Designing a nanobody against an eL8/eL30/eS12/Gadd45 domain protein

The target was a ribosomal protein eL8/eL30/eS12/Gadd45 domain-containing protein from Halolactibacillus alkaliphilus.

Target sequence: MSNEQKILNLVGLATRARCAVFGEDQILKTIRNKEAKLVLLASDIGANTGKTLTDKSIYYGIPCRTFVEEAQLSQAVGKSRRVAVAITDAGFAKKMLSLLD

Starting nanobody (VHH): QVQLQESGGGVVGPGGSLRLACAFSGRTFSNFDMAWFRQTPGEERDFVAAIFYGDGLTSYGDFVEGRFTITRDNAKNTVNLQMNFLKPEDTADYYCAAFDVTAPGGGLDYWGQGTQVTVSS

A model of the two together, with the target as the first chain:
């Protein structure tokens, strides 16, 4: 099984644990207040939103990674139109980073 | 078919300790992320702790504040939750959960029937 699918399953678990935040404005809030421990971007995220999230993550020192397409991310959390997620728990973030890097 | 059986719940005084156990059967245990959640009547389940497949990394809900430790034993197909310095606020039904890391679409989840922990003043 691919590391991408393992990470998608972890995003699903983090969502159930209420350690996953969606929506550009809400994600930006978690970046600015340092609650975000990892920001994941869909590979097909719109250029404007992707740049905003990447730039703010870099500014606040939050790891930021691109991995799967929006459709896969949305399916993993039982939602639609999810192009990004912030993981707010260090343990989940550490595990996801170990699979990304 | 995954089956989860919790045990170790009970009644303790404030500051006491309990050790919960969760026995897993029916599938390959090492392919699962394991977690504990807790629930009080009329509330959503709260995340307590997780221990991830493979490397044994862990995560804890903020309210744990270093008081609980989750462990897994892949040889015995068990997950344990050591709970120390218990407070009345920890009173809840505690559920073992298993999340299949190999399933597409975010995985299937399995839940035990729960074990009651009561911390009485």
């Amino acid at each position: 099984m691919s590391n991408e699918q393992k990470i998608l399953n972890l995003v699903g678990l983090a969502t159930r644990a209420r350690c996953a935040v969606f929506g550009e404005d809400q994600i930006l809030k978690t970046i600015r207040n340092k609650e975000a421990k990892l920001v994941l971007l869909a590979s097909d995220i719109g250029a404007n939103t992707g740049k905003t999230l990447t730039d703010k993550s870099i500014y606040y020192g939050i790891p930021c990674r691109t991995f799967v397409e929006e459709a896969q991310l949305s399916q993993a959390v039982g939602k639609s139109r999810r192009v990004a997620v912030a993981i707010t728990d260090a343990g989940f973030a550490k595990k996801m980073l170990s699979l990304l890097d | 078919q995954v089956q989860l059986q919790e045990s170790g719940g009970g009644v303790v005084g404030p500051g006491g300790s309990l050790r919960l156990a969760c026995a897993f059967s029916g599938r390959t245990f090492s392919n699962f992320d394991m977690a504990w959640f807790r629930q009080t009547p009329g509330e959503e389940r709260d995340f307590v702790a997780a221990i991830f497949y493979g490397d044994g990394l862990t995560s804890y809900g903020d309210f744990v504040e270093g008081r609980f430790t989750i462990t897994r034993d892949n040889a015995k197909n068990t997950v344990n939750l050591q709970m120390n310095f218990l407070k009345p606020e920890d009173t809840a039904d505690y559920y073992c959960a298993a999340f299949d890391v190999t399933a597409p679409g975010g995985g299937l989840d399995y839940w035990g029937q729960g074990t009651q922990v009561t911390v009485s003043s």

The site on the target comprised helical residues from Q5 to A17, at Q75 and A76, and from G91 to L99, along with loop residues M1, R18, C19 and D89. Numbering is sequential along each chain and follows no antibody scheme.

All structures and binding effects here were computed, and experiments might show otherwise. Each candidate carried substitutions in the binder and was compared with the parent, the best design up to that point.

1. The first candidate combined S59Y in CDR2 with G105F in CDR3. S59 had hydrogen bonded to target D89 and packed on G91 and F92, while G105 only grazed the target. In the model, the pair appeared to impair binding. The pose shifted, Y59 moved to target L10, and F105 lay against target T15, R16, V77 and G78. Binder F52 lost target F92 and K95, suggesting that the added bulk displaced the nanobody.

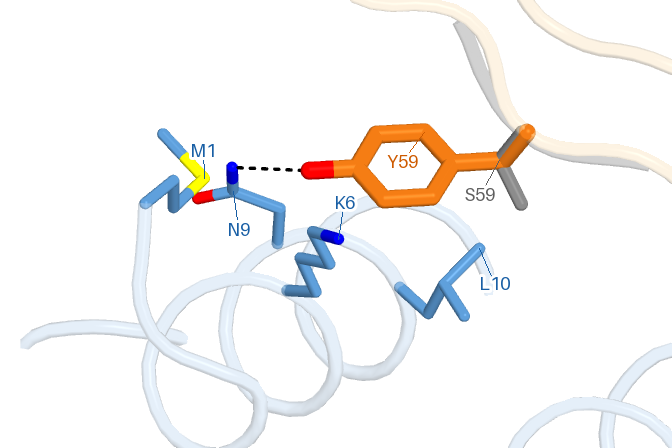
S59Y near target K6, N9 and L10, with the old binder laid onto the new pose (old side chain gray, new one orange, target residues blue). Throughout, dashed lines are the polar contacts of just the one model drawn; the description keeps to bonds found in a majority of the models.

2. Next came F52W in CDR2 and T102H in CDR3. F52 had rested against target L10, G91, F92 and K95, whereas T102 made little contact. The predicted verdict was strongly detrimental. The pose moved, W52 only brushed L10, H102 found no stable partner, and binder Y53 lost its hydrogen bonds. Tryptophan may have been too large here, though it was not tested alone.

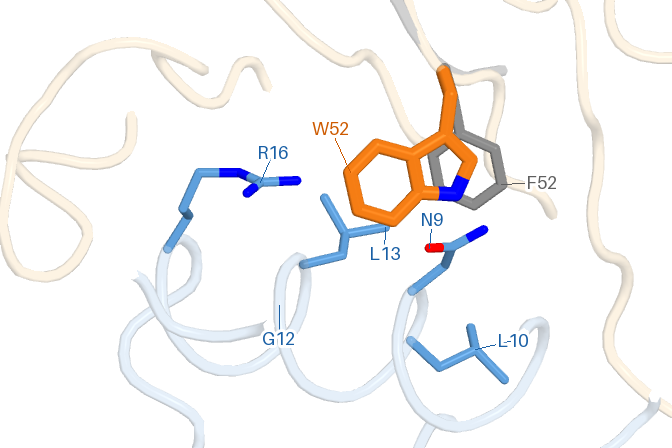
F52W near target N9, L10 and L13, with the old binder laid onto the new pose.

3. L57I altered a CDR2 leucine that lay against target K95. It was predicted to be an improvement and became the parent. I57 kept K95 and also reached target G91 and K94, although binder D109 stopped packing on target R16. Branching nearer the backbone probably fitted this helix better, where lysine stems offer a nonpolar surface.

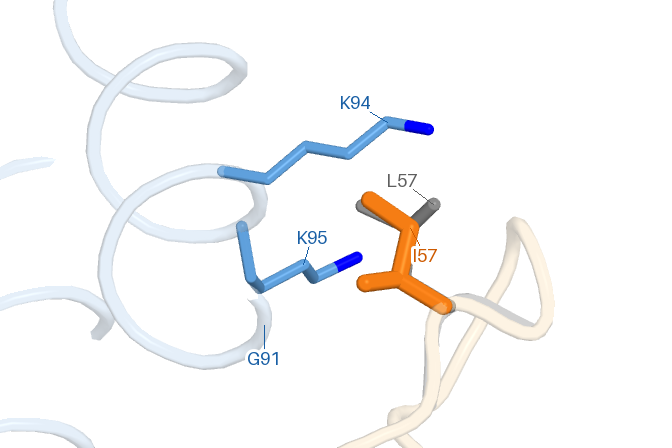
L57I with target G91, K94 and K95.

4. This candidate carried F52I, S59R and P104S. F52 and S59 had both contacted target G91 and F92, and P104 in CDR3 skimmed target M1 and Q5. The variant was predicted to bind far less strongly. The model could not place it reliably, leaving no contacts from which to assign a cause.

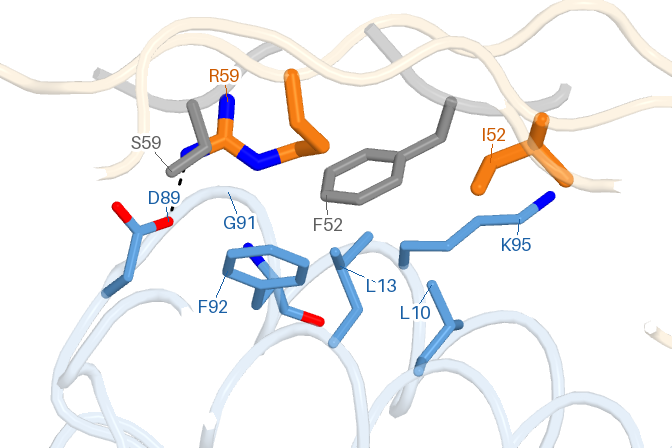
F52I and S59R with target L10, D89, G91, F92 and K95.

5. F99H replaced a CDR3 phenylalanine that sat against target L13 and R16. Binding was expected to decrease relative to the parent. H99 packed only on target N9, so in this setting the smaller, polar ring seemed to surrender nonpolar contact without gaining hydrogen bonds.

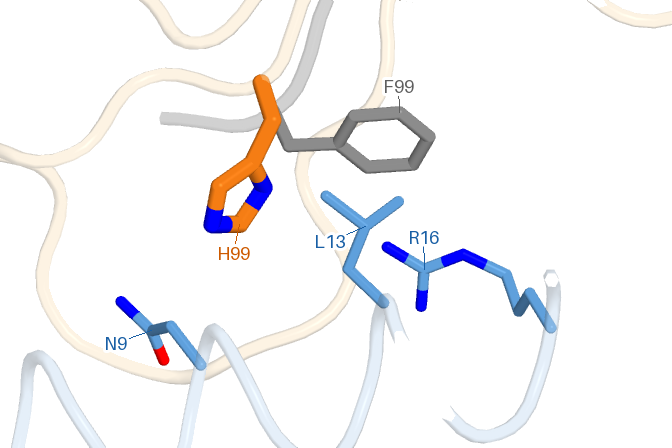
F99H with target N9, L13 and R16.

6. Y53W in CDR2 was paired with P104T. Y53 had packed on target K6 and K95, hydrogen bonding to K6 and, through the backbone, to K95, while P104 was peripheral. Here the substitutions raised predicted binding, and both were carried forward. W53 lost the K6 hydrogen bond, kept the rest and reached target L99, while T104 stayed peripheral. The broader ring is a plausible explanation, but neither substitution was isolated.

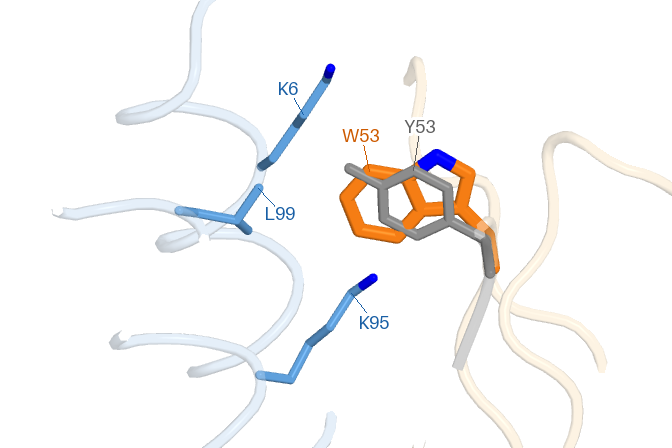
Y53W with target K6, K95 and L99.

7. G56S in CDR2 came with V101M in CDR3. G56 had no steady contact, while V101 packed on target K6 and made a backbone hydrogen bond to N9. As modeled, the pair appeared to weaken binding. S56 remained free, and M101 kept the bond but traded K6 for N9 and L10. Losing K6 may have outweighed new backbone bonds from binder G106 to target N9 and R16.

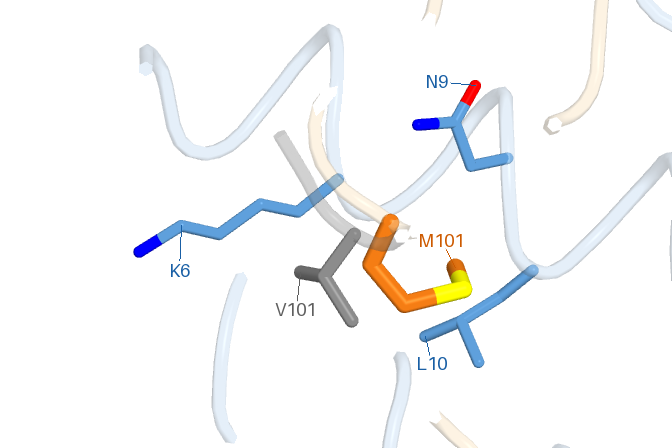
V101M with target K6, N9 and L10.

8. The next candidate combined D55Y, T104L and G105H. D55 in CDR2 had packed on target K95 and formed a salt bridge with it, while the other two barely met the target. The computed verdict was heavily unfavorable. Y55 made no lasting contact, L104 and H105 stayed marginal, and binder S59 lost target G91. Removing the charge that complemented K95 was the likeliest cause, though not an isolated one.

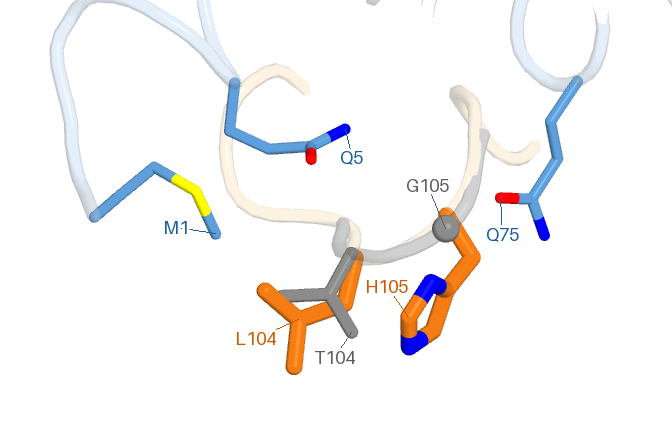
T104L and G105H with target M1, Q5 and Q75.

9. A103E and G105A both fell in CDR3. A103 had a backbone hydrogen bond to target N9, and G105 brushed target Q5 and Q75. The pair was a predicted setback. E103 kept its bond, and A105 gained one to N9 while packing on N9 and target A76. These contacts did not explain the decline.

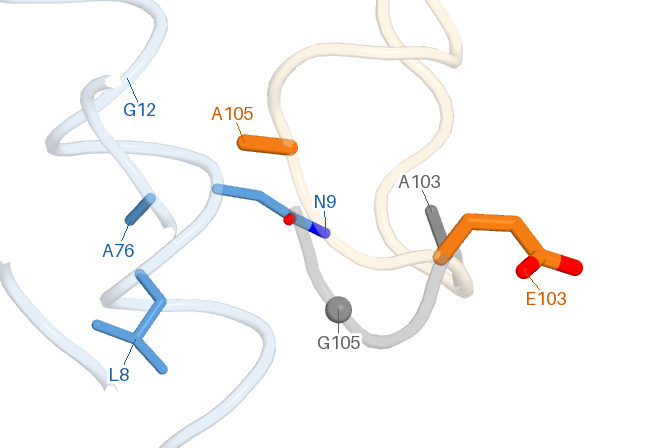
G105A and A103E near target L8, N9, G12 and A76, with the old binder laid onto the new pose.

10. V101F and G105T replaced the valine touching target K6 and N9 and the glycine near target Q75. The variant probably bound less strongly, by the model's estimate. F101 kept the backbone bond to N9 but left K6, and T105 added no real contact. The rigid ring may have suited the K6 stem poorly.

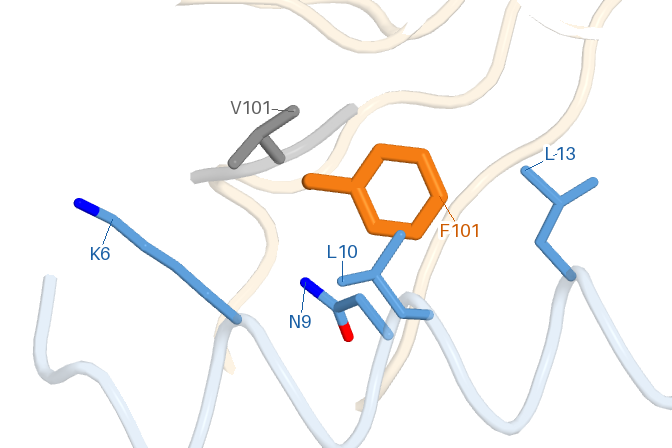
V101F with target K6, N9, L10 and L13.

11. V101M was then tried alone, again replacing the valine against target K6 and N9. Binding was expected to fall below the parent's. M101 packed on target N9 and L10 but lost both K6 and the backbone bond to N9. Those losses apparently outweighed a new contact between binder D33 and target L13.

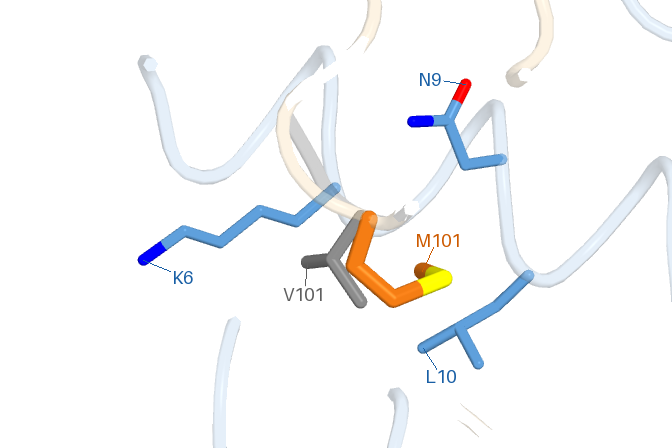
V101M with target K6, N9 and L10.

12. D100E and T102S were conservative substitutions at CDR3 positions that only grazed target N9 and M1, respectively. Here predicted binding dropped. Both new residues stayed marginal, and binder D109 regained packing on target R16, so the contacts offered no explanation.

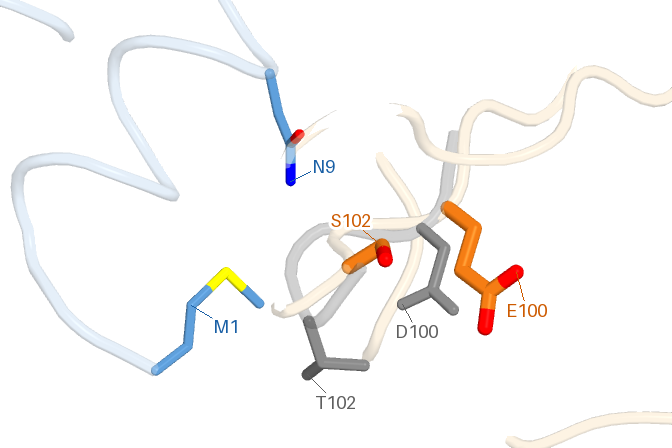
T102S and D100E with target M1 and N9.

13. G105A by itself added a methyl group to the glycine near target Q5 and Q75. In the model it appeared to leave binding about the same, and it was not kept. A105 packed on Q75, apparently to little benefit. This pointed to A103E, alone or in combination, as the liability in candidate 9.

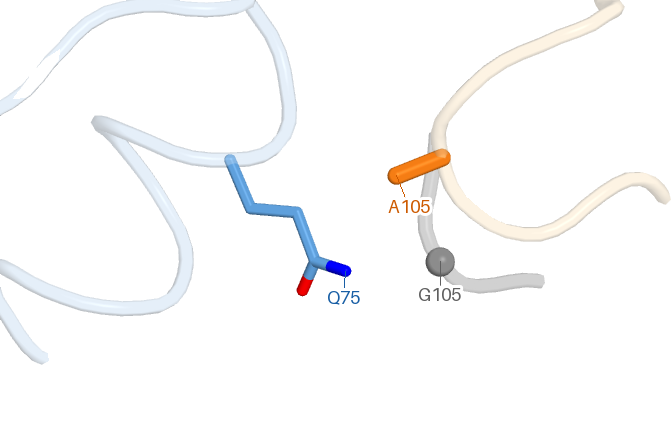
G105A with target Q75.

14. F52L was paired with D109S in CDR3. In this parent, F52 lay against target L10, F92 and K95, and D109 hardly reached target R16. The predicted verdict was inconsequential, and the parent stayed. L52 preserved those contacts, S109 had none that persisted, and binder S59 exchanged packing on target G91 for a hydrogen bond to the F92 backbone. Position 52 seemed to need a well-fitting hydrophobic group, not necessarily a ring.

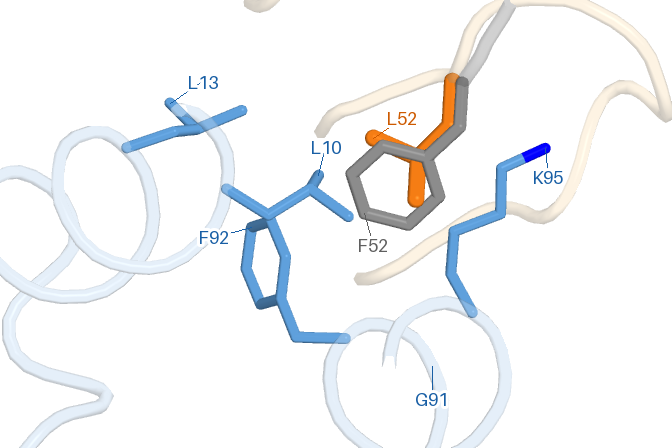
F52L with target L10, F92 and K95.

15. This candidate carried D33Q in CDR1, F99W and V101S. D33 had skimmed target L10 and L13, F99 had covered L13 and R16, and V101 had engaged K6 and N9. The set was predicted to be a major setback. Q33 packed on L13 and W99 kept the old partners, but S101 lost its packing and backbone bond. Serine may have been too small and polar, though the other substitutions could have contributed.

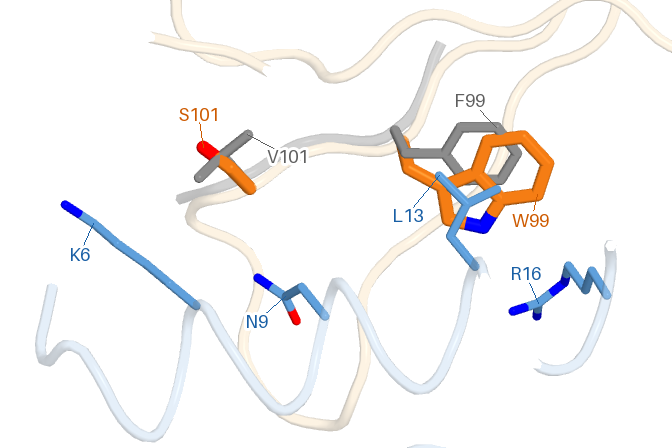
F99W and V101S with target K6, N9, L13 and R16.

16. A103P replaced the alanine whose backbone hydrogen bonded to target N9. The variant was predicted to bind less strongly. P103 packed on target M1, but the N9 bond disappeared and binder W53 lost target L99. Proline lacks an amide hydrogen and restricts the backbone, either of which could explain the lost bond.

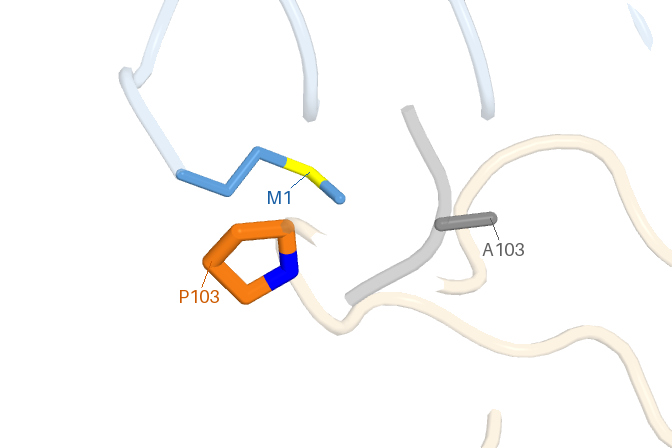
A103P near target M1, with the old binder laid onto the new pose.

17. S59Y was tested alone, replacing the serine that bonded to target D89 beside G91 and F92. Binding was expected to decrease sharply. The nanobody adopted a different pose, with Y59 against target K6, N9 and L10. Together with candidates 1 and 4, this suggested that the original site had no room for a large side chain.

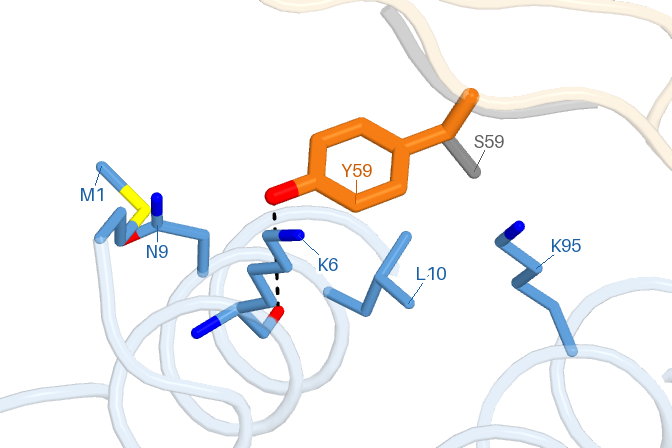
S59Y near target K6, N9 and L10, with the old binder laid onto the new pose.

18. G56S, F99H and V101M were combined. G56 had been free, F99 had rested on target L13 and R16, and V101 had held target K6 and N9. Here the substitutions raised predicted binding, and the candidate became the parent. H99 hydrogen bonded to R16 and the N9 backbone while packing on N9 and L13. M101 retained both K6 and the N9 bond, and S56 stayed free. Binder G106 gained backbone bonds to N9 and R16, and framework F47 reached target C19. Since F99H, V101M and G56S with V101M had each lost, the gain probably came from CDR3 residues settling together. The contribution of G56S remained unresolved.

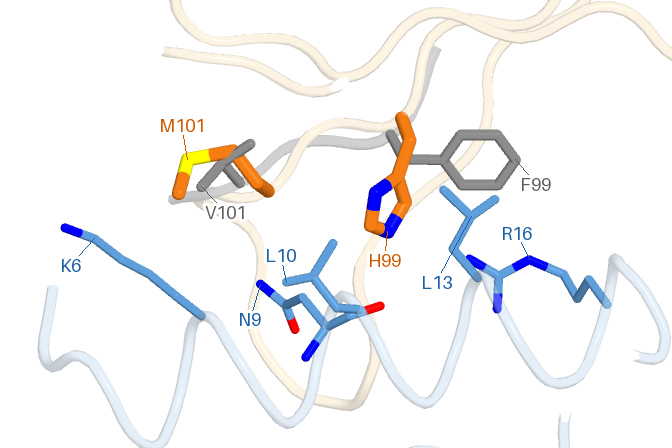
F99H and V101M with target K6, N9, L13 and R16.

19. W53S, H99Y and M101V were applied together. W53 had covered target K6, K95 and L99, H99 had bonded to target N9 and R16, and M101 had engaged K6 and N9. In the model, the set appeared to impair binding severely. S53 kept only the backbone bond to K95, Y99 lost L13 and the R16 hydrogen bond, and V101 barely reached the target. Weakening both loops at once probably accounted for the result.

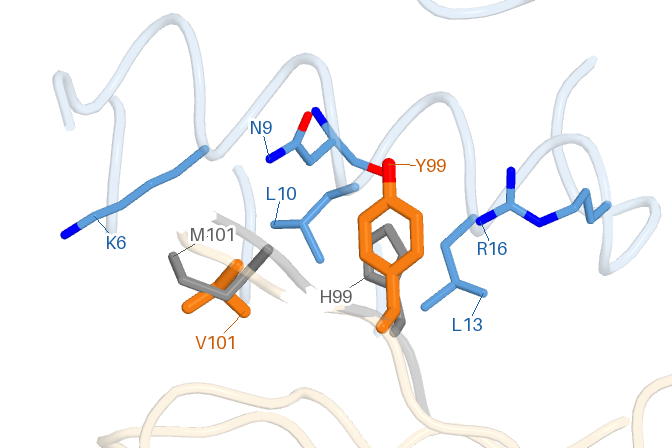
H99Y and M101V with target K6, N9, L13 and R16.

The best design overall was candidate 18, carrying Y53W, G56S, L57I, F99H, V101M and P104T. It was predicted to bind far better than the starting nanobody, with a confidently modeled interface.

Final sequence: QVQLQESGGGVVGPGGSLRLACAFSGRTFSNFDMAWFRQTPGEERDFVAAIFWGDSITSYGDFVEGRFTITRDNAKNTVNLQMNFLKPEDTADYYCAAHDMTATGGGLDYWGQGTQVTVSS

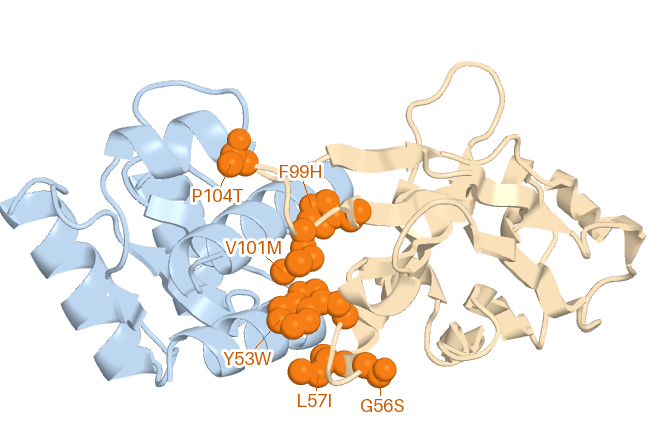
The final complex, with the target pale blue, the binder pale orange and side chains that differ from the start as orange spheres.

For this target, the predictions favor a CDR2 that covers the helix around target K95 with nonpolar surface and complements its charge. That means phenylalanine or possibly leucine at binder position 52, tryptophan at 53, aspartate at 55 and isoleucine at 57, with a small serine at 59 to bond to target D89.

In CDR3, they favor backbone hydrogen bonds to target N9 and a nonpolar side chain at 101 that stays against target K6. H99 and M101 were favored only together, in the presence of S56. The final model also retained binder D109 paired with target R16, framework E44 and D46 paired with target R18, and framework F37 and F47 against target A17, although the framework was never varied.

The predictions argue against bulk at 59 and proline at 103. Less certainly, since these came with other substitutions, they disfavor tryptophan at 52, loss of the acid at 55, serine at 53 or 101, glutamate at 103, and anything larger than alanine at 105.